# A nanobody against a helical surface of a DUF3791 protein

The target was a DUF3791 domain-containing protein from Clostridium tagluense, possibly one domain of it: MEDRQYFLIWCIEAVKRIKGISGSRVYNKLKECDCLKFIIDNYEVIHSESEEYIVEDIVEFCKNRGVLFK

The starting binder was a 117-residue nanobody: EVQLVESGGGLVQPGGSLRLSCAASGGSSSSNTMGWFRQAPGKEREFVAAIHWDRGRTAYADSVKGRFTISADNSKNTAYLQMNSLKPEDTAVYYCAKGVSFFFDDWGQGTLVTVSS

Predicted starting complex, target first:
Amino acid sequence: MEDRQYFLIWCIEAVKRIKGISGSRVYNKLKECDCLKFIIDNYEVIHSESEEYIVEDIVEFCKNRGVLFK
Amino acid sequence: EVQLVESGGGLVQPGGSLRLSCAASGGSSSSNTMGWFRQAPGKEREFVAAIHWDRGRTAYADSVKGRFTISADNSKNTAYLQMNSLKPEDTAVYYCAKGVSFFFDDWGQGTLVTVSS
Repeated sequence: MEDRQYFLIWCIEAVKRIKGISGSRVYNKLKECDCLKFIIDNYEVIHSESEEYIVEDIVEFCKNRGVLFK
Repeated sequence: EVQLVESGGGLVQPGGSLRLSCAASGGSSSSNTMGWFRQAPGKEREFVAAIHWDRGRTAYADSVKGRFTISADNSKNTAYLQMNSLKPEDTAVYYCAKGVSFFFDDWGQGTLVTVSS
């Protein structure tokens, strides 16, 4: 449970660093496409991926739901 | 509407093998990943294996690495789980899942695997 919450925060920071937008904007975009819940629910699959792959996967998931990152 | 149908479960002795299949049908949703999860009685559902067929990436739980192999036939919308060297601890209902980029949003009904002498 705590590991999943720490991972979610780490994902927000990773997207922030790679996409160059504020943490609150990242959070709002992930919330809009329900990605926050999916990150938690799929922690066991995705937490072992590289940072680049994790961000790529998040961006692709959100894009499929109509939420784009600049 | 997407339907996922698992098959191949059954009773097998320790050290034995089974091959599970999961066929997706009826949907028009775009997906590029399939995975297997399992749930033993009284336990939480746990990840087993997943494949991203567009990129050829696979992921496995530590408890099954070297024993289980996931594969997919994209032309048939089907994923397979080859389970070798089965142990009693592998006894569970195995669920197929489908999604985008390892984010799973469609689930099958499950197939029971029992490993017992």

The site was mostly helical. It combined the target's hydrophobic Phe38, Ile39, Val45, Ile46 and Phe61 with its acidic Glu44, Glu49, Glu56, Asp57 and Glu60. Numbering runs sequentially along each chain, without an antibody scheme. All structures and outcomes here were predicted by computation, and none was checked by experiment. Each variant was made from, and compared with, the best design so far, called the incumbent.

## The CDR3 aromatics

F104W enlarged a binder residue whose backbone hydrogen-bonded to the target's Asn42. The change was predicted to disfavor complex formation strongly. No reliable pose emerged; the larger indole may have displaced that backbone.

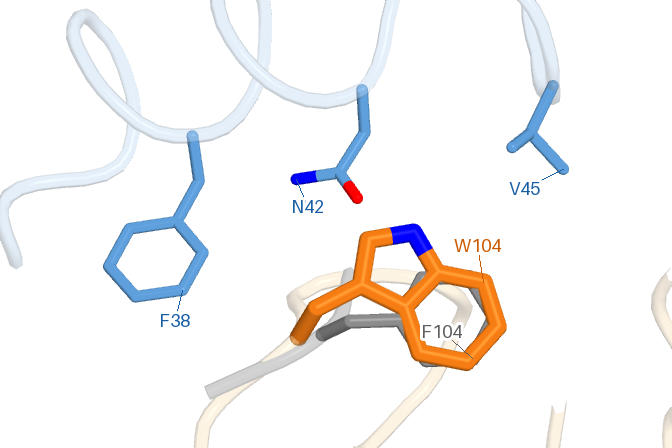
F104W laid onto the earlier design's pose, with the old side chain gray, the new one orange, and target Phe38, Asn42 and Val45 blue. Dashes in these pictures mark polar contacts in a single prediction; the text follows the consensus of the predictions, so the two can differ.

F102K replaced a ring that rested against the target's Val45 and Glu49. Binding was expected to be far poorer, and the binder could not be placed with confidence. Lysine might have paired with Glu49, but probably made a poor cover for the nonpolar Val45.

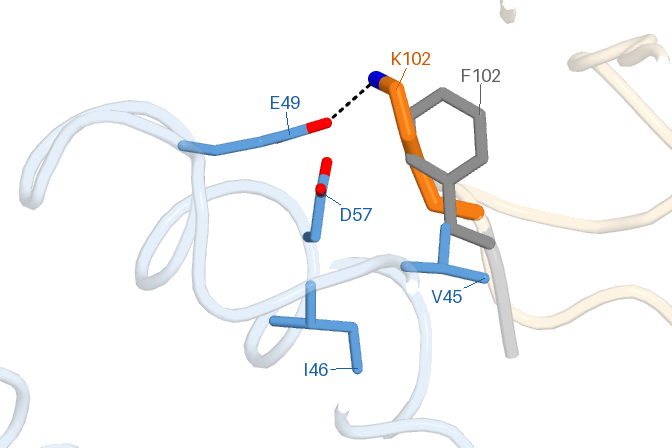
F102K with target Val45, Ile46, Glu49 and Asp57.

## The charged rim and the loops facing it

R55L+D105G altered two charged binder residues. Arg55 had formed salt bridges with the target's Glu56 and Glu60, while Asp105 had met its Phe38 and paired with its Arg65. Predicted binding suffered, and the pose became uncertain. Leucine offered the carboxylates no polar partner, but neither change could be blamed separately.

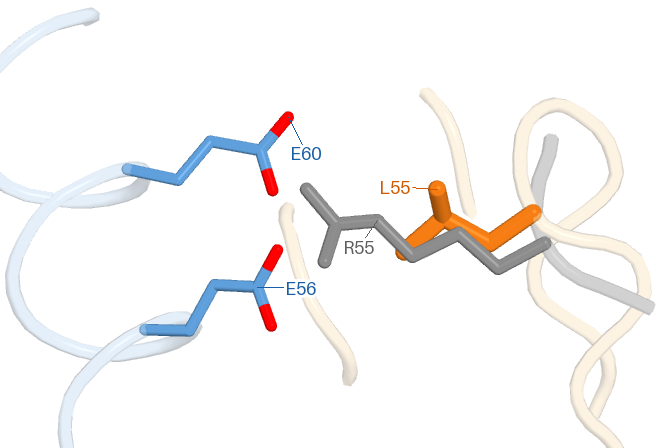
R55L with target Glu56 and Glu60.

In R57Y+F103T, the binder gave up Arg57, which bridged the target's Glu49 and Asp57 and lay against Tyr53. It also gave up Phe103, which nestled among the target's Phe38, Ile39, Asn42, Ile46, Asp57, Ile58 and Phe61. This form performed far worse than the incumbent in the model, with no dependable pose. Lost charge, lost hydrophobic bulk or both could have been responsible.

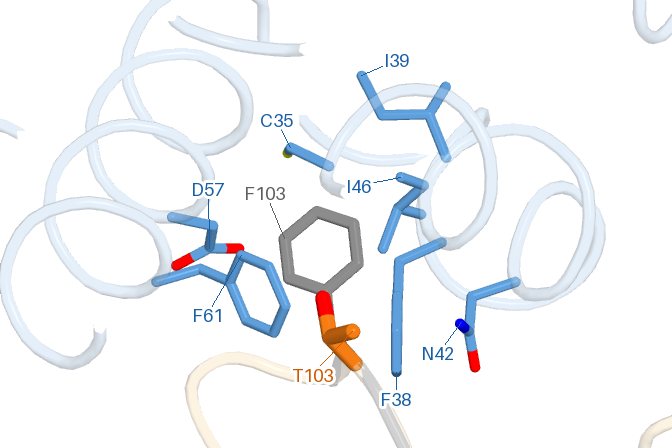
F103T laid onto the earlier design's pose, with target Phe38, Ile46, Phe61 and their neighbors.

S101L+D105Y put larger residues at the binder's Ser101, which touched the target's Asp57 and hydrogen-bonded to Glu60, and at Asp105, the partner of target Arg65. The pair was predicted to weigh heavily against complex formation. No trustworthy pose remained, and crowding at either position was plausible.

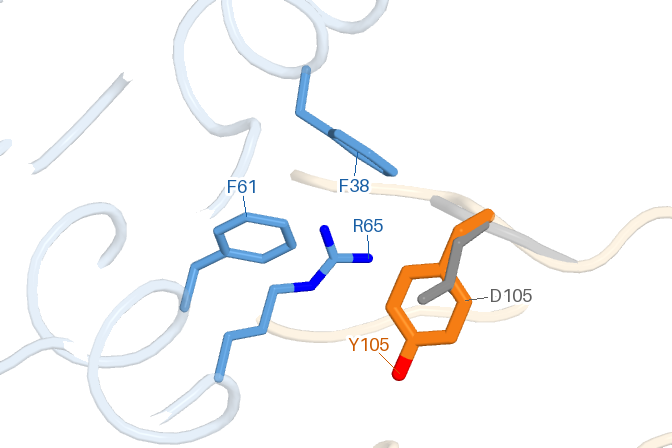
D105Y laid onto the earlier design's pose, with target Phe38, Phe61 and Arg65.

F102L exchanged the binder's ring over target Val45 and Glu49 for an aliphatic side chain. Binding was computed to be poorer, though less severely than with lysine. The pose was again unresolved, suggesting that hydrophobicity alone could not replace the ring's broad face.

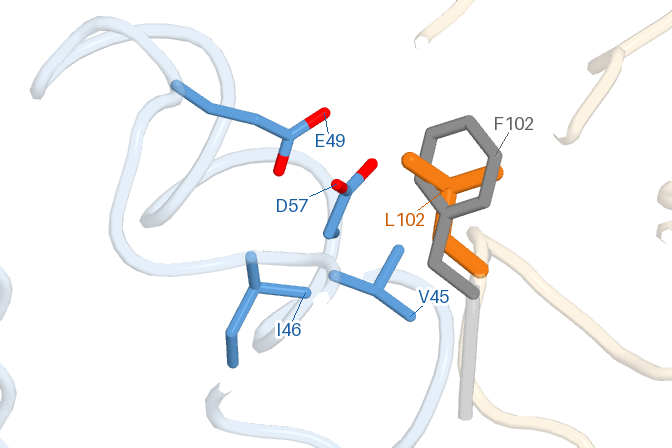
F102L with target Val45, Ile46, Glu49 and Asp57.

R55Q neutralized the binder arginine paired with the target's Glu56 and Glu60. Modelled binding improved, and the variant became the incumbent. Gln55 only grazed the target's Tyr53 and Glu56, and binder Asn32 and Ser101 lost their hydrogen bonds to Glu60. The contacts did not explain the gain, but the salt bridges were evidently dispensable.

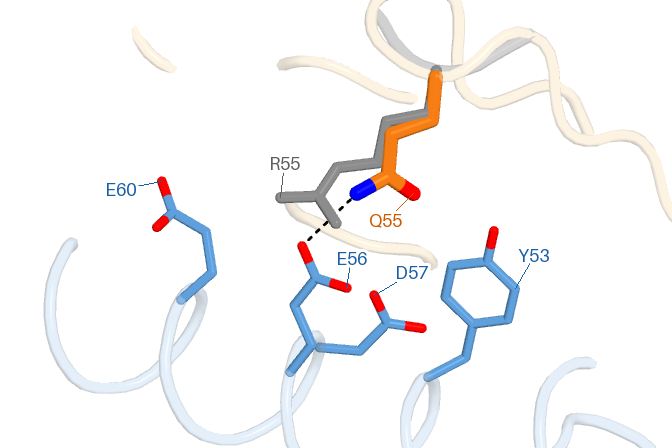
R55Q with target Tyr53, Glu56, Asp57 and Glu60.

## The hydrophobic patch and its surroundings

F103L shrank the binder side chain seated among the target's Phe38, Ile39, Ile46, Ile58 and Phe61. This form was predicted to perform far worse than the incumbent. It had no convincing pose, perhaps because leucine left the patch underfilled.

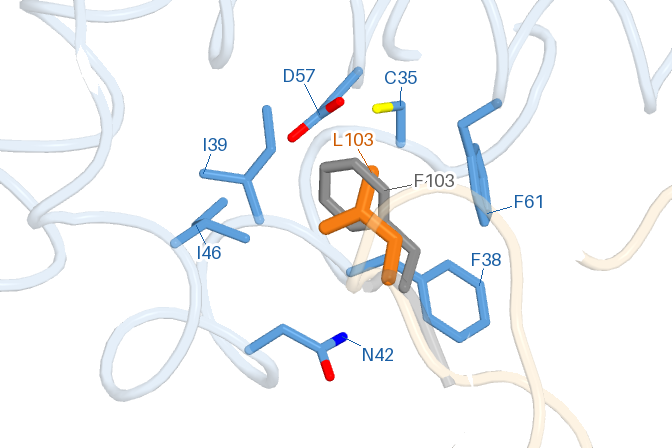
F103L with target Phe38, Ile39, Ile46, Phe61 and their neighbors.

F102H+F104W changed the binder residues that covered the target's Val45 and bonded through the backbone to its Asn42. Together they were expected to disfavor complex formation sharply, and no reliable pose was found. F104W had already been damaging alone, so histidine's own effect remained unknown.

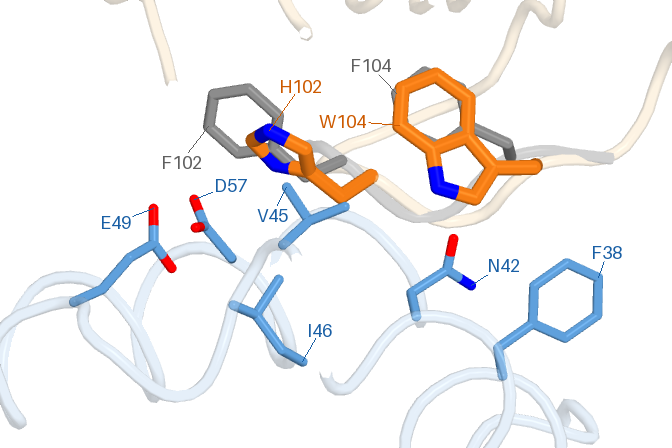
F102H+F104W laid onto the earlier design's pose, with target Asn42, Val45, Glu49 and their neighbors.

F103Y added a hydroxyl to the binder ring lying among the target's Phe38, Ile46 and Phe61. Predicted binding was far poorer, and the placement was uncertain. The largely nonpolar patch may have offered the hydroxyl neither room nor a partner.

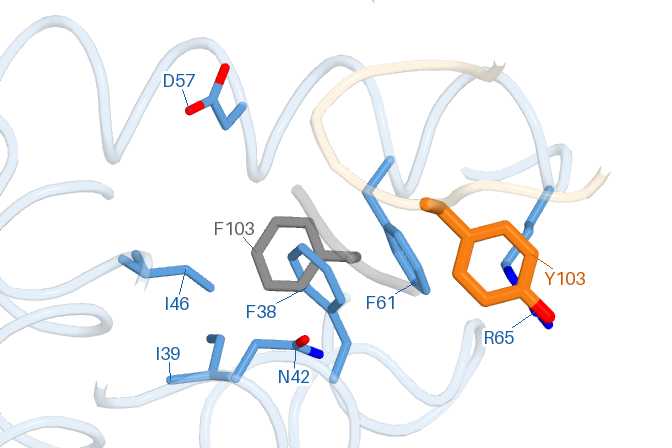
F103Y with target Phe38, Ile46, Phe61, Arg65 and their neighbors.

S101A removed the hydroxyl from a binder serine that now only rested on the target's Asp57. Computed binding improved, and the change was kept alongside R55Q. Ala101 packed against both Asp57 and Glu60, and the binder's Asn32 regained its hydrogen bond to Glu60. A methyl group probably fitted here without the cost of burying an unpaired hydroxyl.

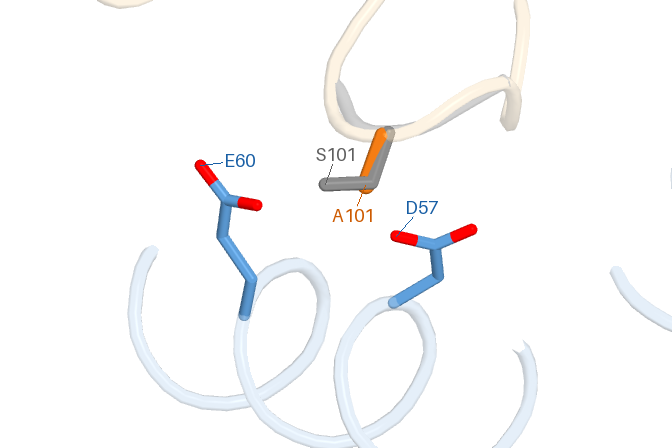
S101A with target Asp57 and Glu60.

F103L was tried on this new incumbent, in which the binder's Phe103 also reached the target's Cys35. The variant performed far worse in the prediction. This time a pose was available: leucine kept the target's Phe38, Asn42, Ile46 and Phe61 but lost Cys35, Ile39, Asp57 and Ile58, consistent with a shorter reach.

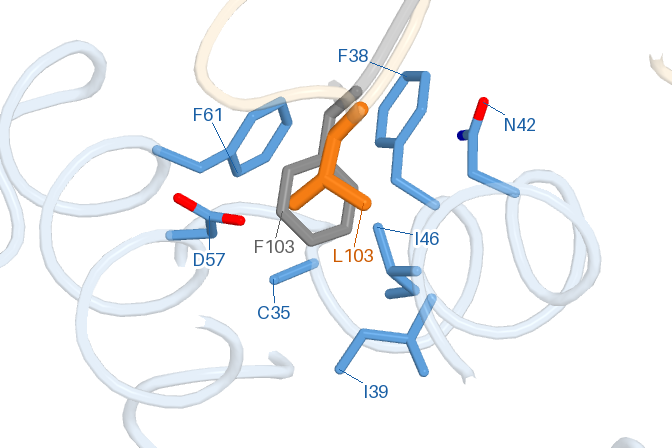
F103L with target Cys35, Phe38, Ile39, Asn42, Ile46, Asp57 and Phe61.

F103I put a beta-branched residue in place of the same widely engaged ring. It was predicted to disfavor complex formation strongly. Isoleucine retained only the target's Phe38, Ile46, Ile58 and Phe61. The binder's Phe104 gained packing against target Asn42, apparently too little to compensate.

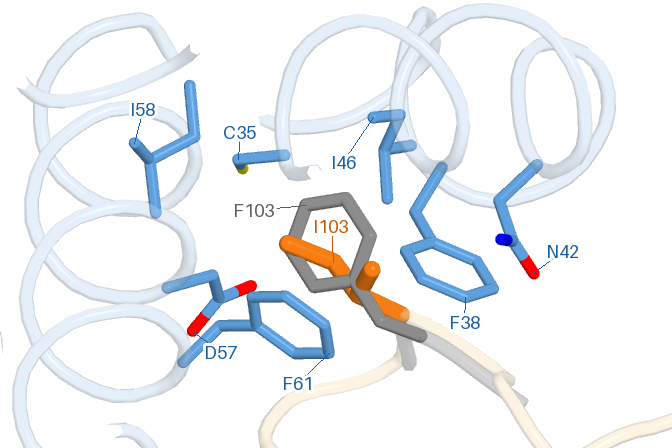
F103I with target Phe38, Ile46, Ile58, Phe61 and their neighbors.

A59L+F103L combined leucine in place of that ring with enlargement of the binder's Ala59, a CDR2 residue that had only brushed the target's Val45. Binding was expected to be better, and both changes were carried forward. Leu59 packed against the target's Val45 and Glu49, the binder's framework Phe37 joined it on Val45, and binder His52 hydrogen-bonded to target Glu60.

Leu103 made the same contacts as when F103L alone had set this background far back. The gain therefore probably depended on A59L, whose extra packing may have made a smaller residue at 103 tolerable. A59L was not tried alone, so whether phenylalanine would have served better alongside it remained open.

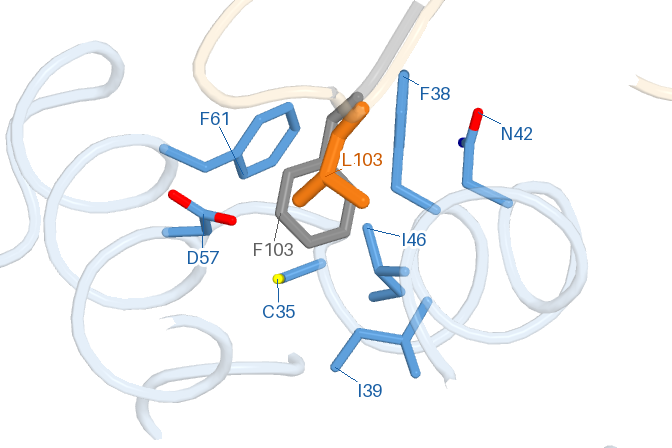
F103L with target Phe38, Asn42, Ile46, Phe61 and their neighbors.

## The salt bridges at the margins

D105G removed the binder side chain that touched the target's Phe38 and paired with its Arg65. Predicted binding improved, and this variant became the incumbent. Gly105 made only glancing contact with Phe38, so new packing did not explain the result. Glycine may have relaxed the loop, or shedding a negative charge may have suited the acidic site. In hindsight, R55L was the likelier liability in R55L+D105G, although the background differed.

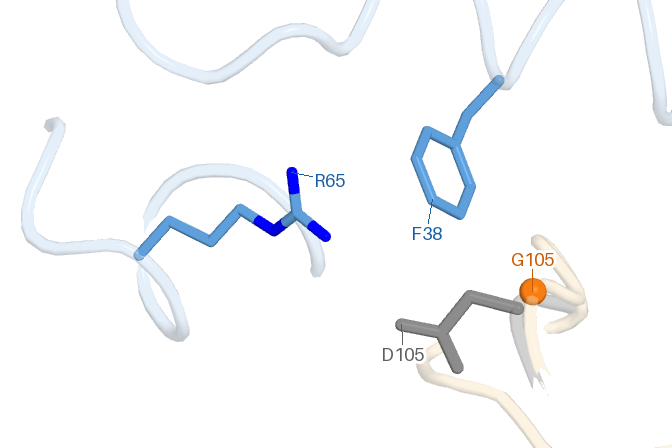
D105G with target Phe38 and Arg65.

R57L replaced the binder arginine that bridged the target's Glu49 and Asp57 and leaned on Tyr53. This form was modelled as far worse than the incumbent, with no credible pose. Leucine could not pair with either carboxylate, suggesting that these salt bridges mattered, in keeping with the result for R57Y+F103T.

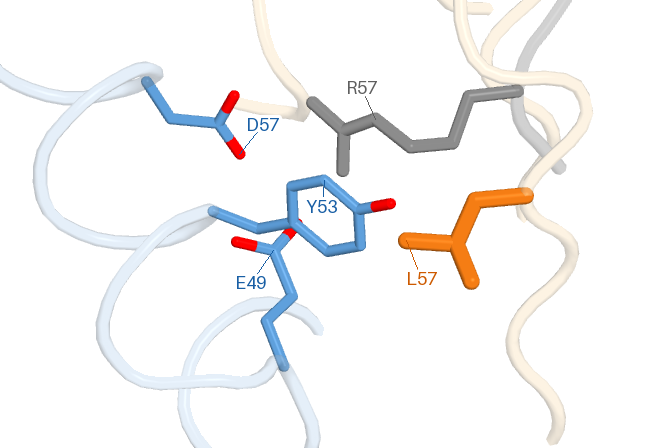
R57L with target Glu49, Tyr53 and Asp57.

## The whole interface

The best design carried R55Q+A59L+S101A+F103L+D105G and was predicted to bind far better than the start, with a confidently modelled interface: EVQLVESGGGLVQPGGSLRLSCAASGGSSSSNTMGWFRQAPGKEREFVAAIHWDQGRTLYADSVKGRFTISADNSKNTAYLQMNSLKPEDTAVYYCAKGVAFLFGDWGQGTLVTVSS

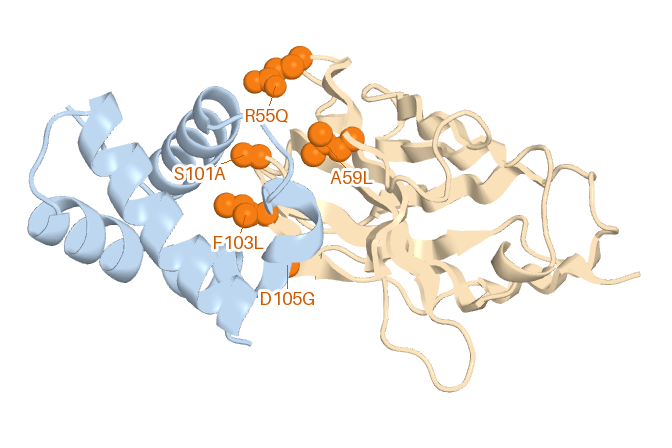
The final complex, with the target pale blue, the binder pale orange and the side chains that differ from the start as orange spheres.

The predictions favored thorough hydrophobic coverage of the target's Val45, supplied by binder Phe37, Phe47, Leu59, Phe102 and Phe104. Phenylalanine was preferred at 102 over lysine or leucine, and at 104 over tryptophan. Backbone hydrogen bonds from Phe47 to target Glu44 and from Phe104 to target Asn42 persisted in the final design.

The target's Phe38, Ile46 and Phe61 called for a nonpolar side chain at binder position 103. Phenylalanine beat every single replacement, including tyrosine and isoleucine, and leucine was favored only together with Leu59.

Charge was favored selectively. Binder Arg57, between the target's Glu49 and Asp57, was best left in place. Neutral polar groups sufficed elsewhere on the acidic rim, with binder Gln55 hydrogen-bonding to target Glu56, and binder Asn32 and His52 to Glu60. At binder positions 101 and 105 the predictions favored alanine and glycine, and disfavored enlarging both together.